An arginine on a strand of the target, a bacterial molybdopterin oxidoreductase, had two very different neighbours in the modelled complex: an aspartate and another arginine, both belonging to an 87-residue minibinder. Variants of this minibinder were ranked in turn, each against the best design so far. All structures, and every verdict on whether a mutation helped, harmed or spared binding, came from computation rather than experiment.

The target sequence was: MEKNMICISCPIGCHLTVSYNENDVISHENIQVKGNKCPRGVIYGKEEILAPKRVVTATCAIDSGLMDRIPVKSTGAIMKEEIDGLLEELYRIRLKSPVKMGDVIISDYNKSGIDIVTSRSLLS

The starting binder sequence was: NREEELDYIFDLFVLVVDEMADSMGLSPNKRYEGYYELYKHFEAMVKAGVSVEKAYEFYREVVGLRGIKSFDEAMRRIGEIARRLMQ

Predicted starting complex, target first:
Amino acid sequence: MEKNMICISCPIGCHLTVSYNENDVISHENIQVKGNKCPRGVIYGKEEILAPKRVVTATCAIDSGLMDRIPVKSTGAIMKEEIDGLLEELYRIRLKSPVKMGDVIISDYNKSGIDIVTSRSLLS
Amino acid sequence: NREEELDYIFDLFVLVVDEMADSMGLSPNKRYEGYYELYKHFEAMVKAGVSVEKAYEFYREVVGLRGIKSFDEAMRRIGEIARRLMQ
Repeated sequence: MEKNMICISCPIGCHLTVSYNENDVISHENIQVKGNKCPRGVIYGKEEILAPKRVVTATCAIDSGLMDRIPVKSTGAIMKEEIDGLLEELYRIRLKSPVKMGDVIISDYNKSGIDIVTSRSLLS
Repeated sequence: NREEELDYIFDLFVLVVDEMADSMGLSPNKRYEGYYELYKHFEAMVKAGVSVEKAYEFYREVVGLRGIKSFDEAMRRIGEIARRLMQ
């Protein structure tokens, strides 16, 4: 198996080729990373296969006099496989002004220790 | 401070991209794909030391894409703008 990706661990933005045998137990030792310019690219490429996680940025509906949607974010990286469920949950939530930046919308999502919070205040 | 201003600018990007996606009726997953691509570009710009002024320039160019009919094309254009501004 071979996957192409761009490393975001440093400003170089290396184009990585990440390869592994699907028939083996997938591990750090069984994943090969090429195209990196520094050791951080190897780590990034392997983690993207073994346990992909993403910081989540999205919007929620809000009842206010100023705007219909407000930006929200996760307080840490969430397992990629859990993001679709999170997005469905967020798109059903309807907030009401006022809100203050950092208000917790979802606490401890899927017992991850990660919250979803508002990233802006909206006072009216 | 610089980090707070950059965070604010990123939220402005998210809202513009959300407005474009909403006008096209895109699913939550397609919208998230756009937000994540934007986040990657923004993180690369921050790590490259791009000034707050250049981040606002990026935002203004992204606002200029509102008339585009293809979300994939808008995302491609955003990538091109980001690369140019990091030079």

The first candidate, Y32L in binder helix 2, reduced predicted binding. The tyrosine had rested against target V56, I83 and L87, and with leucine the binder could not be placed reliably. Leucine may have been too small to cover this hydrophobic patch.

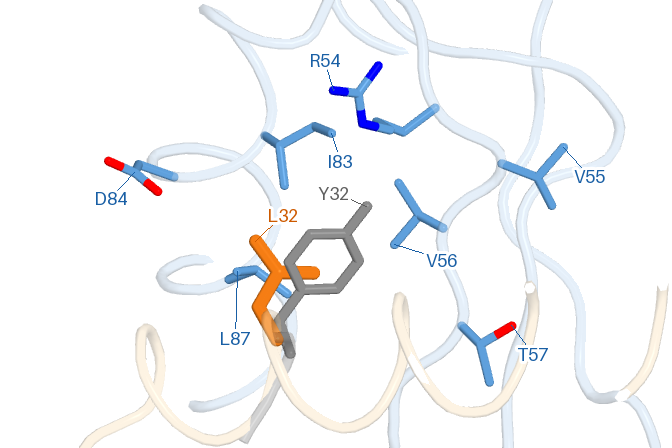
Y32L overlaid on the earlier pose, with the old side chain gray, the new one orange and target residues, including V56, I83 and L87, blue. These views use one predicted model apiece and draw its polar contacts as dashes; the discussion ignores those that don't recur across predictions.

One turn further along, Y36M weakened the modelled interaction. The tyrosine had both lain against target R54 and hydrogen-bonded to it. No dependable pose emerged for the variant, plausibly because methionine offers neither a flat ring nor a hydroxyl.

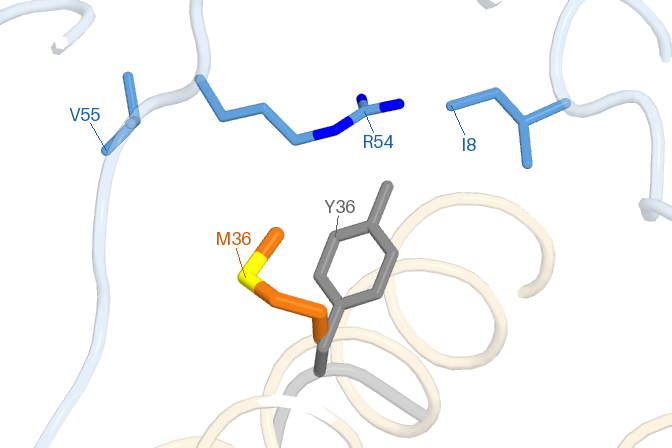
Y36M beside target I8, R54 and V55.

With R31F, also in helix 2, predicted binding fell sharply. Binder R31 had sat close to target R69, the strand arginine, so removing its like charge might have seemed helpful. That contact did not explain the loss, and the new complex was too uncertain to interpret.

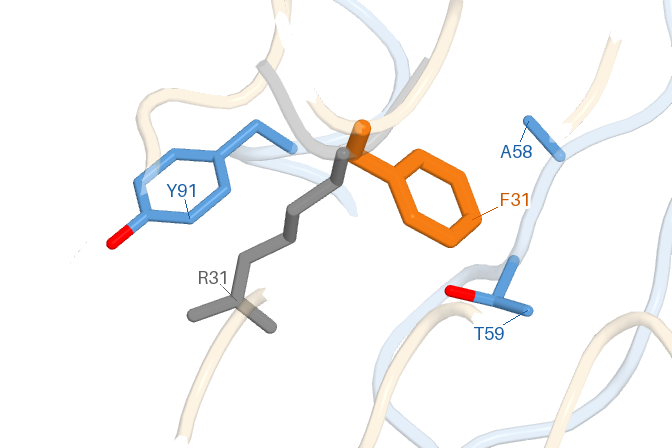
R31F near target A58, T59 and Y91.

R31L reduced predicted binding as well, though less severely, and again left the pose unresolved. Two hydrophobic replacements had now fared poorly, suggesting that this position preferred a polar side chain despite the nearby target R69.

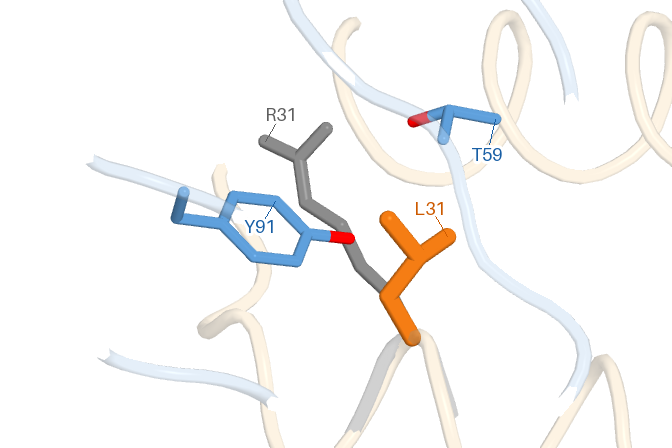
R31L superimposed on the earlier pose, near target T59 and Y91.

The next candidate paired Y32K with K47S in helix 2, and its modelled interaction was weaker. One mutation put a charge where tyrosine had met the hydrophobic patch. The other removed a lysine that had hydrogen-bonded to the backbone of target I8 and touched C10 and P11. No reliable complex was obtained, and the two effects could not be separated.

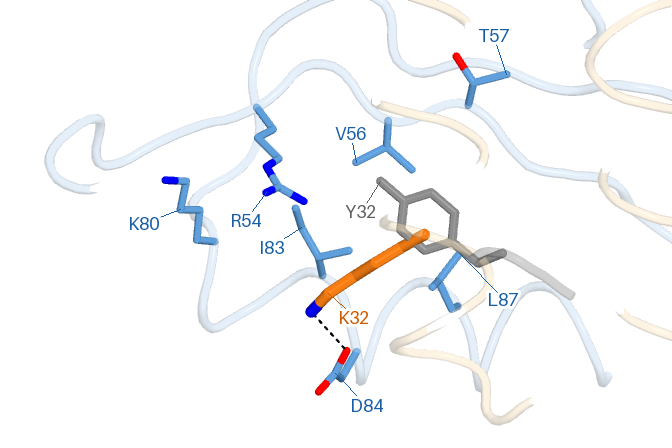
Y32K among target residues including V56, I83, D84 and L87.

Y35K, in the same helix, lowered predicted binding. The ring had lain across target strand residues T57 and A58. The variant's placement was uncertain, but a flexible, charged lysine was probably a poor substitute for that broad surface.

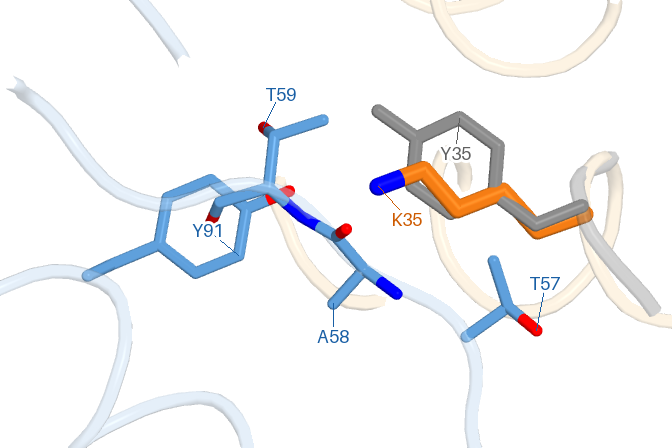
Y35K laid onto the earlier pose, beside target T57, A58, T59 and Y91.

In helix 1, D11V made the modelled interaction weaker. The aspartate had formed a salt bridge with target R120, hydrogen-bonded to S119, and fitted against P71 and R120. Valine can make neither polar interaction, which may be why no convincing pose was found.

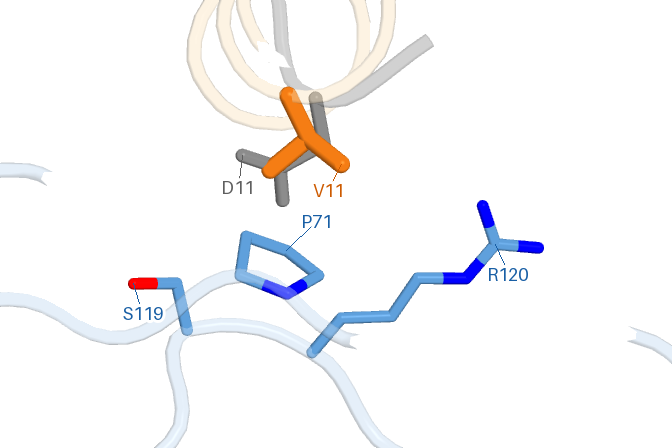
D11V beside target P71, S119 and R120.

Predicted binding was also reduced when Y8N and D18Y were combined in helix 1. Binder Y8 had leaned on target R120, while D18 had held target T59 by a hydrogen bond and R69 by a salt bridge. The variant had no trustworthy pose, and losing either the ring or the charge could have been responsible.

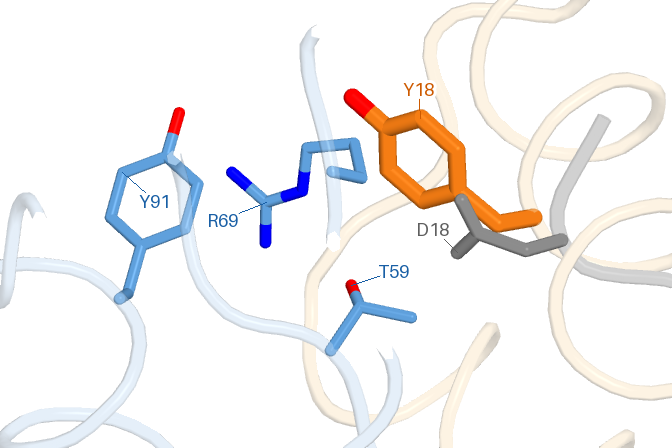
D18Y near target T59, R69 and Y91.

K47I left predicted binding essentially unchanged and was not kept. The lysine's contacts with target I8, C10 and P11 gave way to a glancing touch on I6, and binder Y35 lost its packing against target T57. The lysine's interactions therefore appeared dispensable.

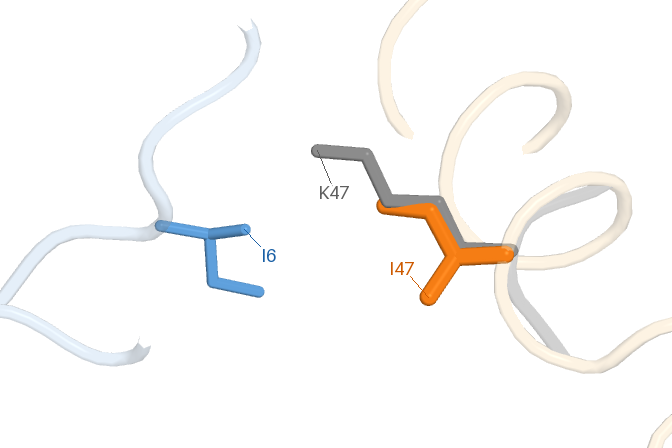
K47I near target I6, with the earlier binder overlaid on the new pose.

Together, N29K and Y32W in helix 2 made no appreciable difference to the modelled interaction. Where asparagine had only grazed target D84 and L87, lysine formed a salt bridge with D84. Tryptophan retained target V56, I83 and L87 and also reached R54. The added contacts brought no net advantage, so the starting design was retained.

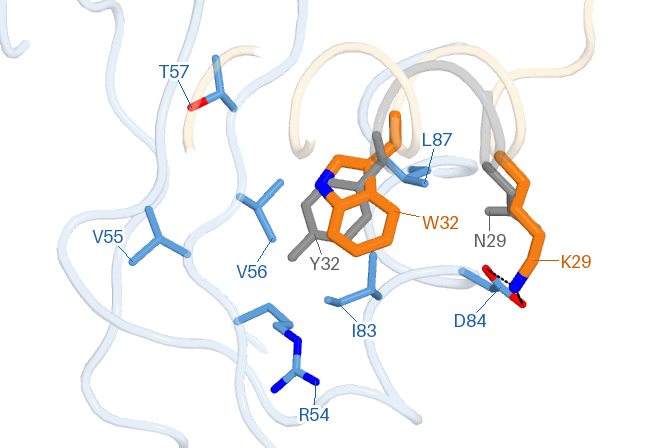
N29K and Y32W with target residues including R54, V56, I83, D84 and L87.

A candidate carrying Y32M and Y35H showed reduced predicted binding. The two tyrosines had covered the target's hydrophobic patch and its T57 and A58, respectively, and without them the binder's position was uncertain. Smaller side chains may have covered these surfaces less well, although neither mutation was tested alone.

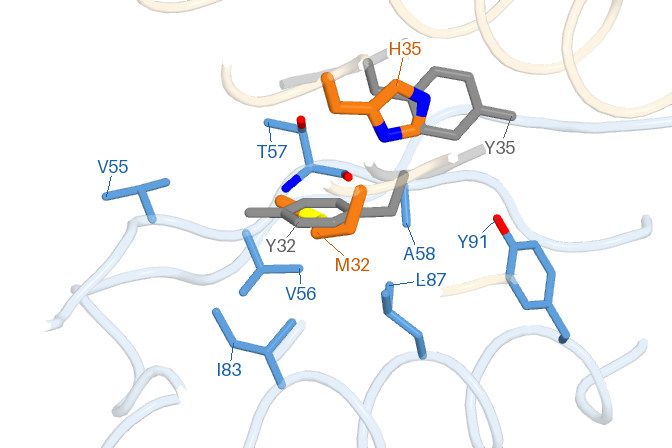
Y32M and Y35H near target V56, T57, A58, I83 and L87.

D18L, in helix 1, greatly weakened the modelled interaction. Leucine is similar to aspartate in shape but cannot reproduce its salt bridge to target R69 or its hydrogen bond to T59. No credible pose remained, and the size of the loss suggested that the carboxylate was an important anchor.

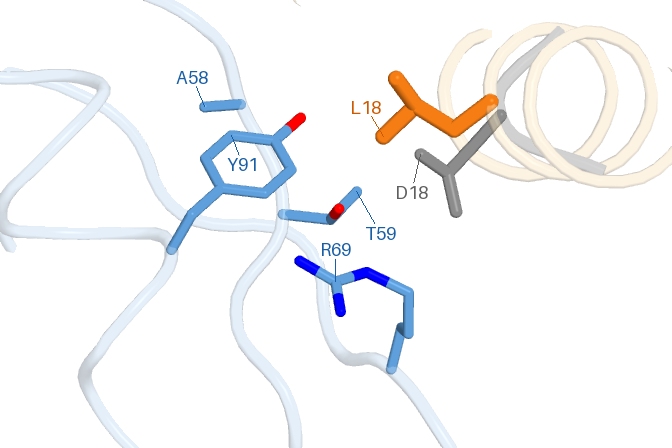
D18L placed on the earlier pose, near target A58, T59, R69 and Y91.

K47E, in helix 2, improved predicted binding and became the best design so far. The lysine's contacts with target I8, C10 and P11 disappeared, and glutamate made no lasting ones, so contacts did not explain the gain. Since neutral isoleucine had made no difference, the negative charge itself may have helped.

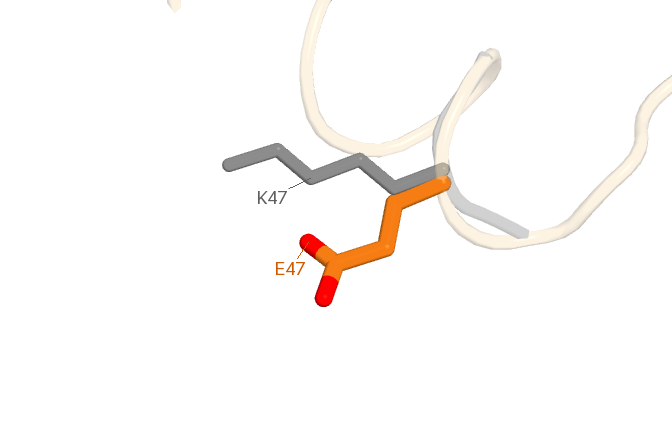
K47E, with the earlier binder overlaid on the new pose and no target residue close enough to draw.

On that background, Y35F strengthened the modelled interaction and was carried forward. Phenylalanine lay against target T57 and A58, just as tyrosine had. Considered alongside the lysine and histidine variants, this suggested that the site favored a nonpolar ring, perhaps because a hydroxyl is costly to bury without a partner.

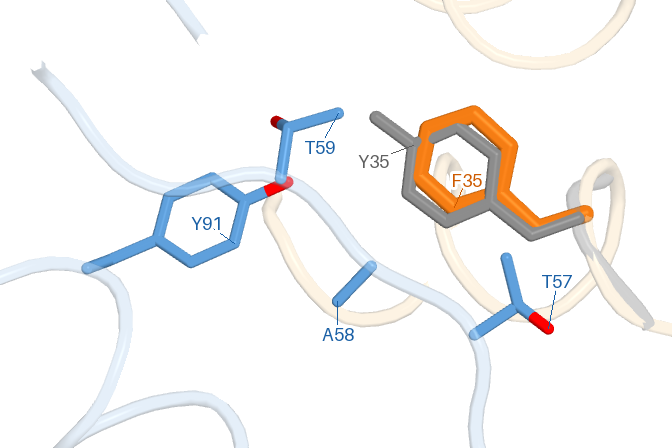
Y35F beside target T57, A58, T59 and Y91.

Predicted binding improved with Y39K, a turn further along helix 2, and this mutation joined K47E and Y35F. The tyrosine had by then only brushed target V55, and lysine lightly touched both V55 and T57. Binder F35 also gained contact with target T59, so removing the bulky ring may have let the helix settle better against the strand.

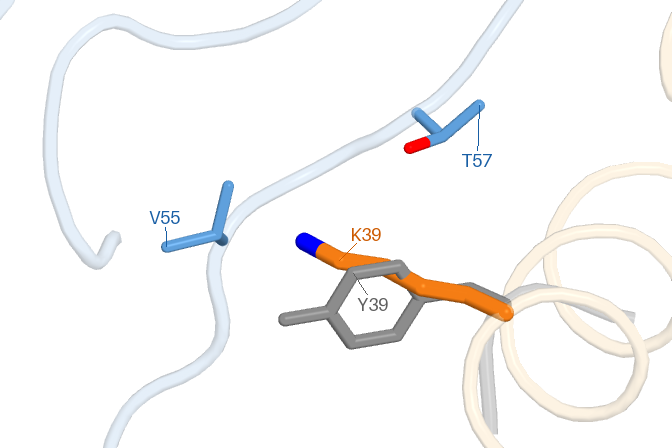
Y39K near target V55 and T57.

Adding F13N in helix 1 and R31K in helix 2 gave a stronger modelled interaction, and both were kept. Binder position 13 had no persistent target contact before or after, and K31 remained near target R69, as the arginine had been. Elsewhere, binder R83 lost its contact with target G13. These changes did not account for the gain, and neither mutation could be credited alone.

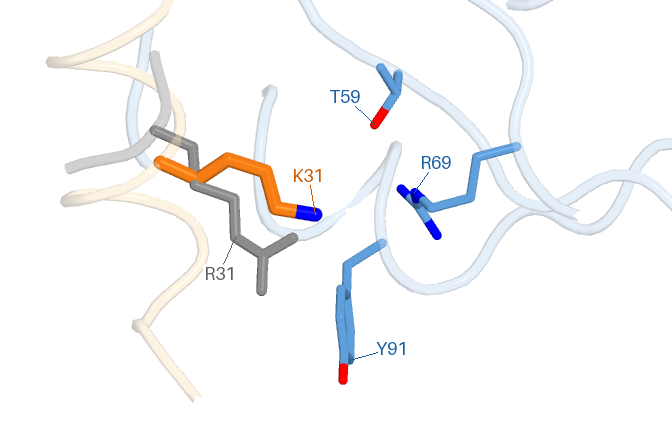
R31K near target T59, R69 and Y91.

With R83H in helix 4, predicted binding stayed about the same. The arginine had skimmed target I6 and P11, whereas histidine rested against P11. This closer contact brought no evident benefit, and the mutation was not adopted.

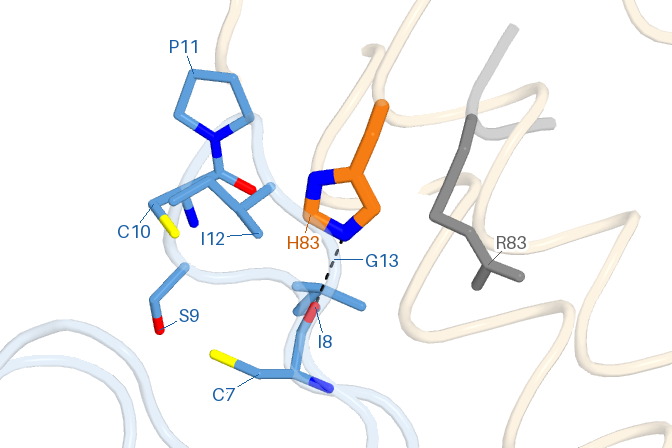
R83H beside the target segment from C7 to G13, including P11.

The best design overall thus carried F13N, R31K, Y35F, Y39K and K47E. Its predicted binding was far better than that of the start, and its interface was modelled with confidence.

Its sequence was: NREEELDYIFDLNVLVVDEMADSMGLSPNKKYEGFYELKKHFEAMVEAGVSVEKAYEFYREVVGLRGIKSFDEAMRRIGEIARRLMQ

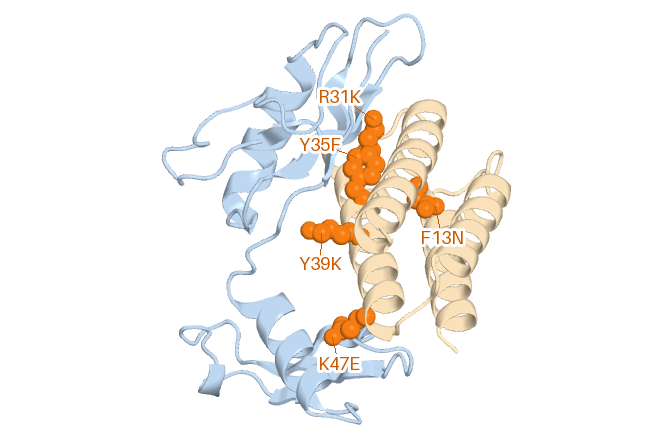
The whole final complex, with the target pale blue, the binder pale orange and the side chains that differ from the start as orange spheres.

Taken together, the predictions favored a binder that met this target with acidic residues on helix 1 and aromatic residues on helix 2. Binder D11 paired with target R120 and S119, and binder D18 with target R69 and T59. Around them, binder Y8, F10, V14 and L15 supplied packing against target R120, T57 and P71, although none of these was varied alone. On helix 2, the models preferred a large ring at position 32 over target V56, I83 and L87, phenylalanine at 35 over target T57 to T59, and tyrosine at 36, which in the final complex lay against target R54 and hydrogen-bonded to E48.

Around this core, the predictions favored charged side chains: lysine at 39, which ultimately hydrogen-bonded to the backbone of target V55, glutamate at 47, and lysine or arginine at 31. Asparagine at 13 was supported only in combination with K31. They argued against replacing either aspartate with a hydrophobic residue, exchanging the rings at 32, 35 or 36 for smaller or charged side chains, and making position 31 hydrophobic, even though that would remove an apparent charge repulsion.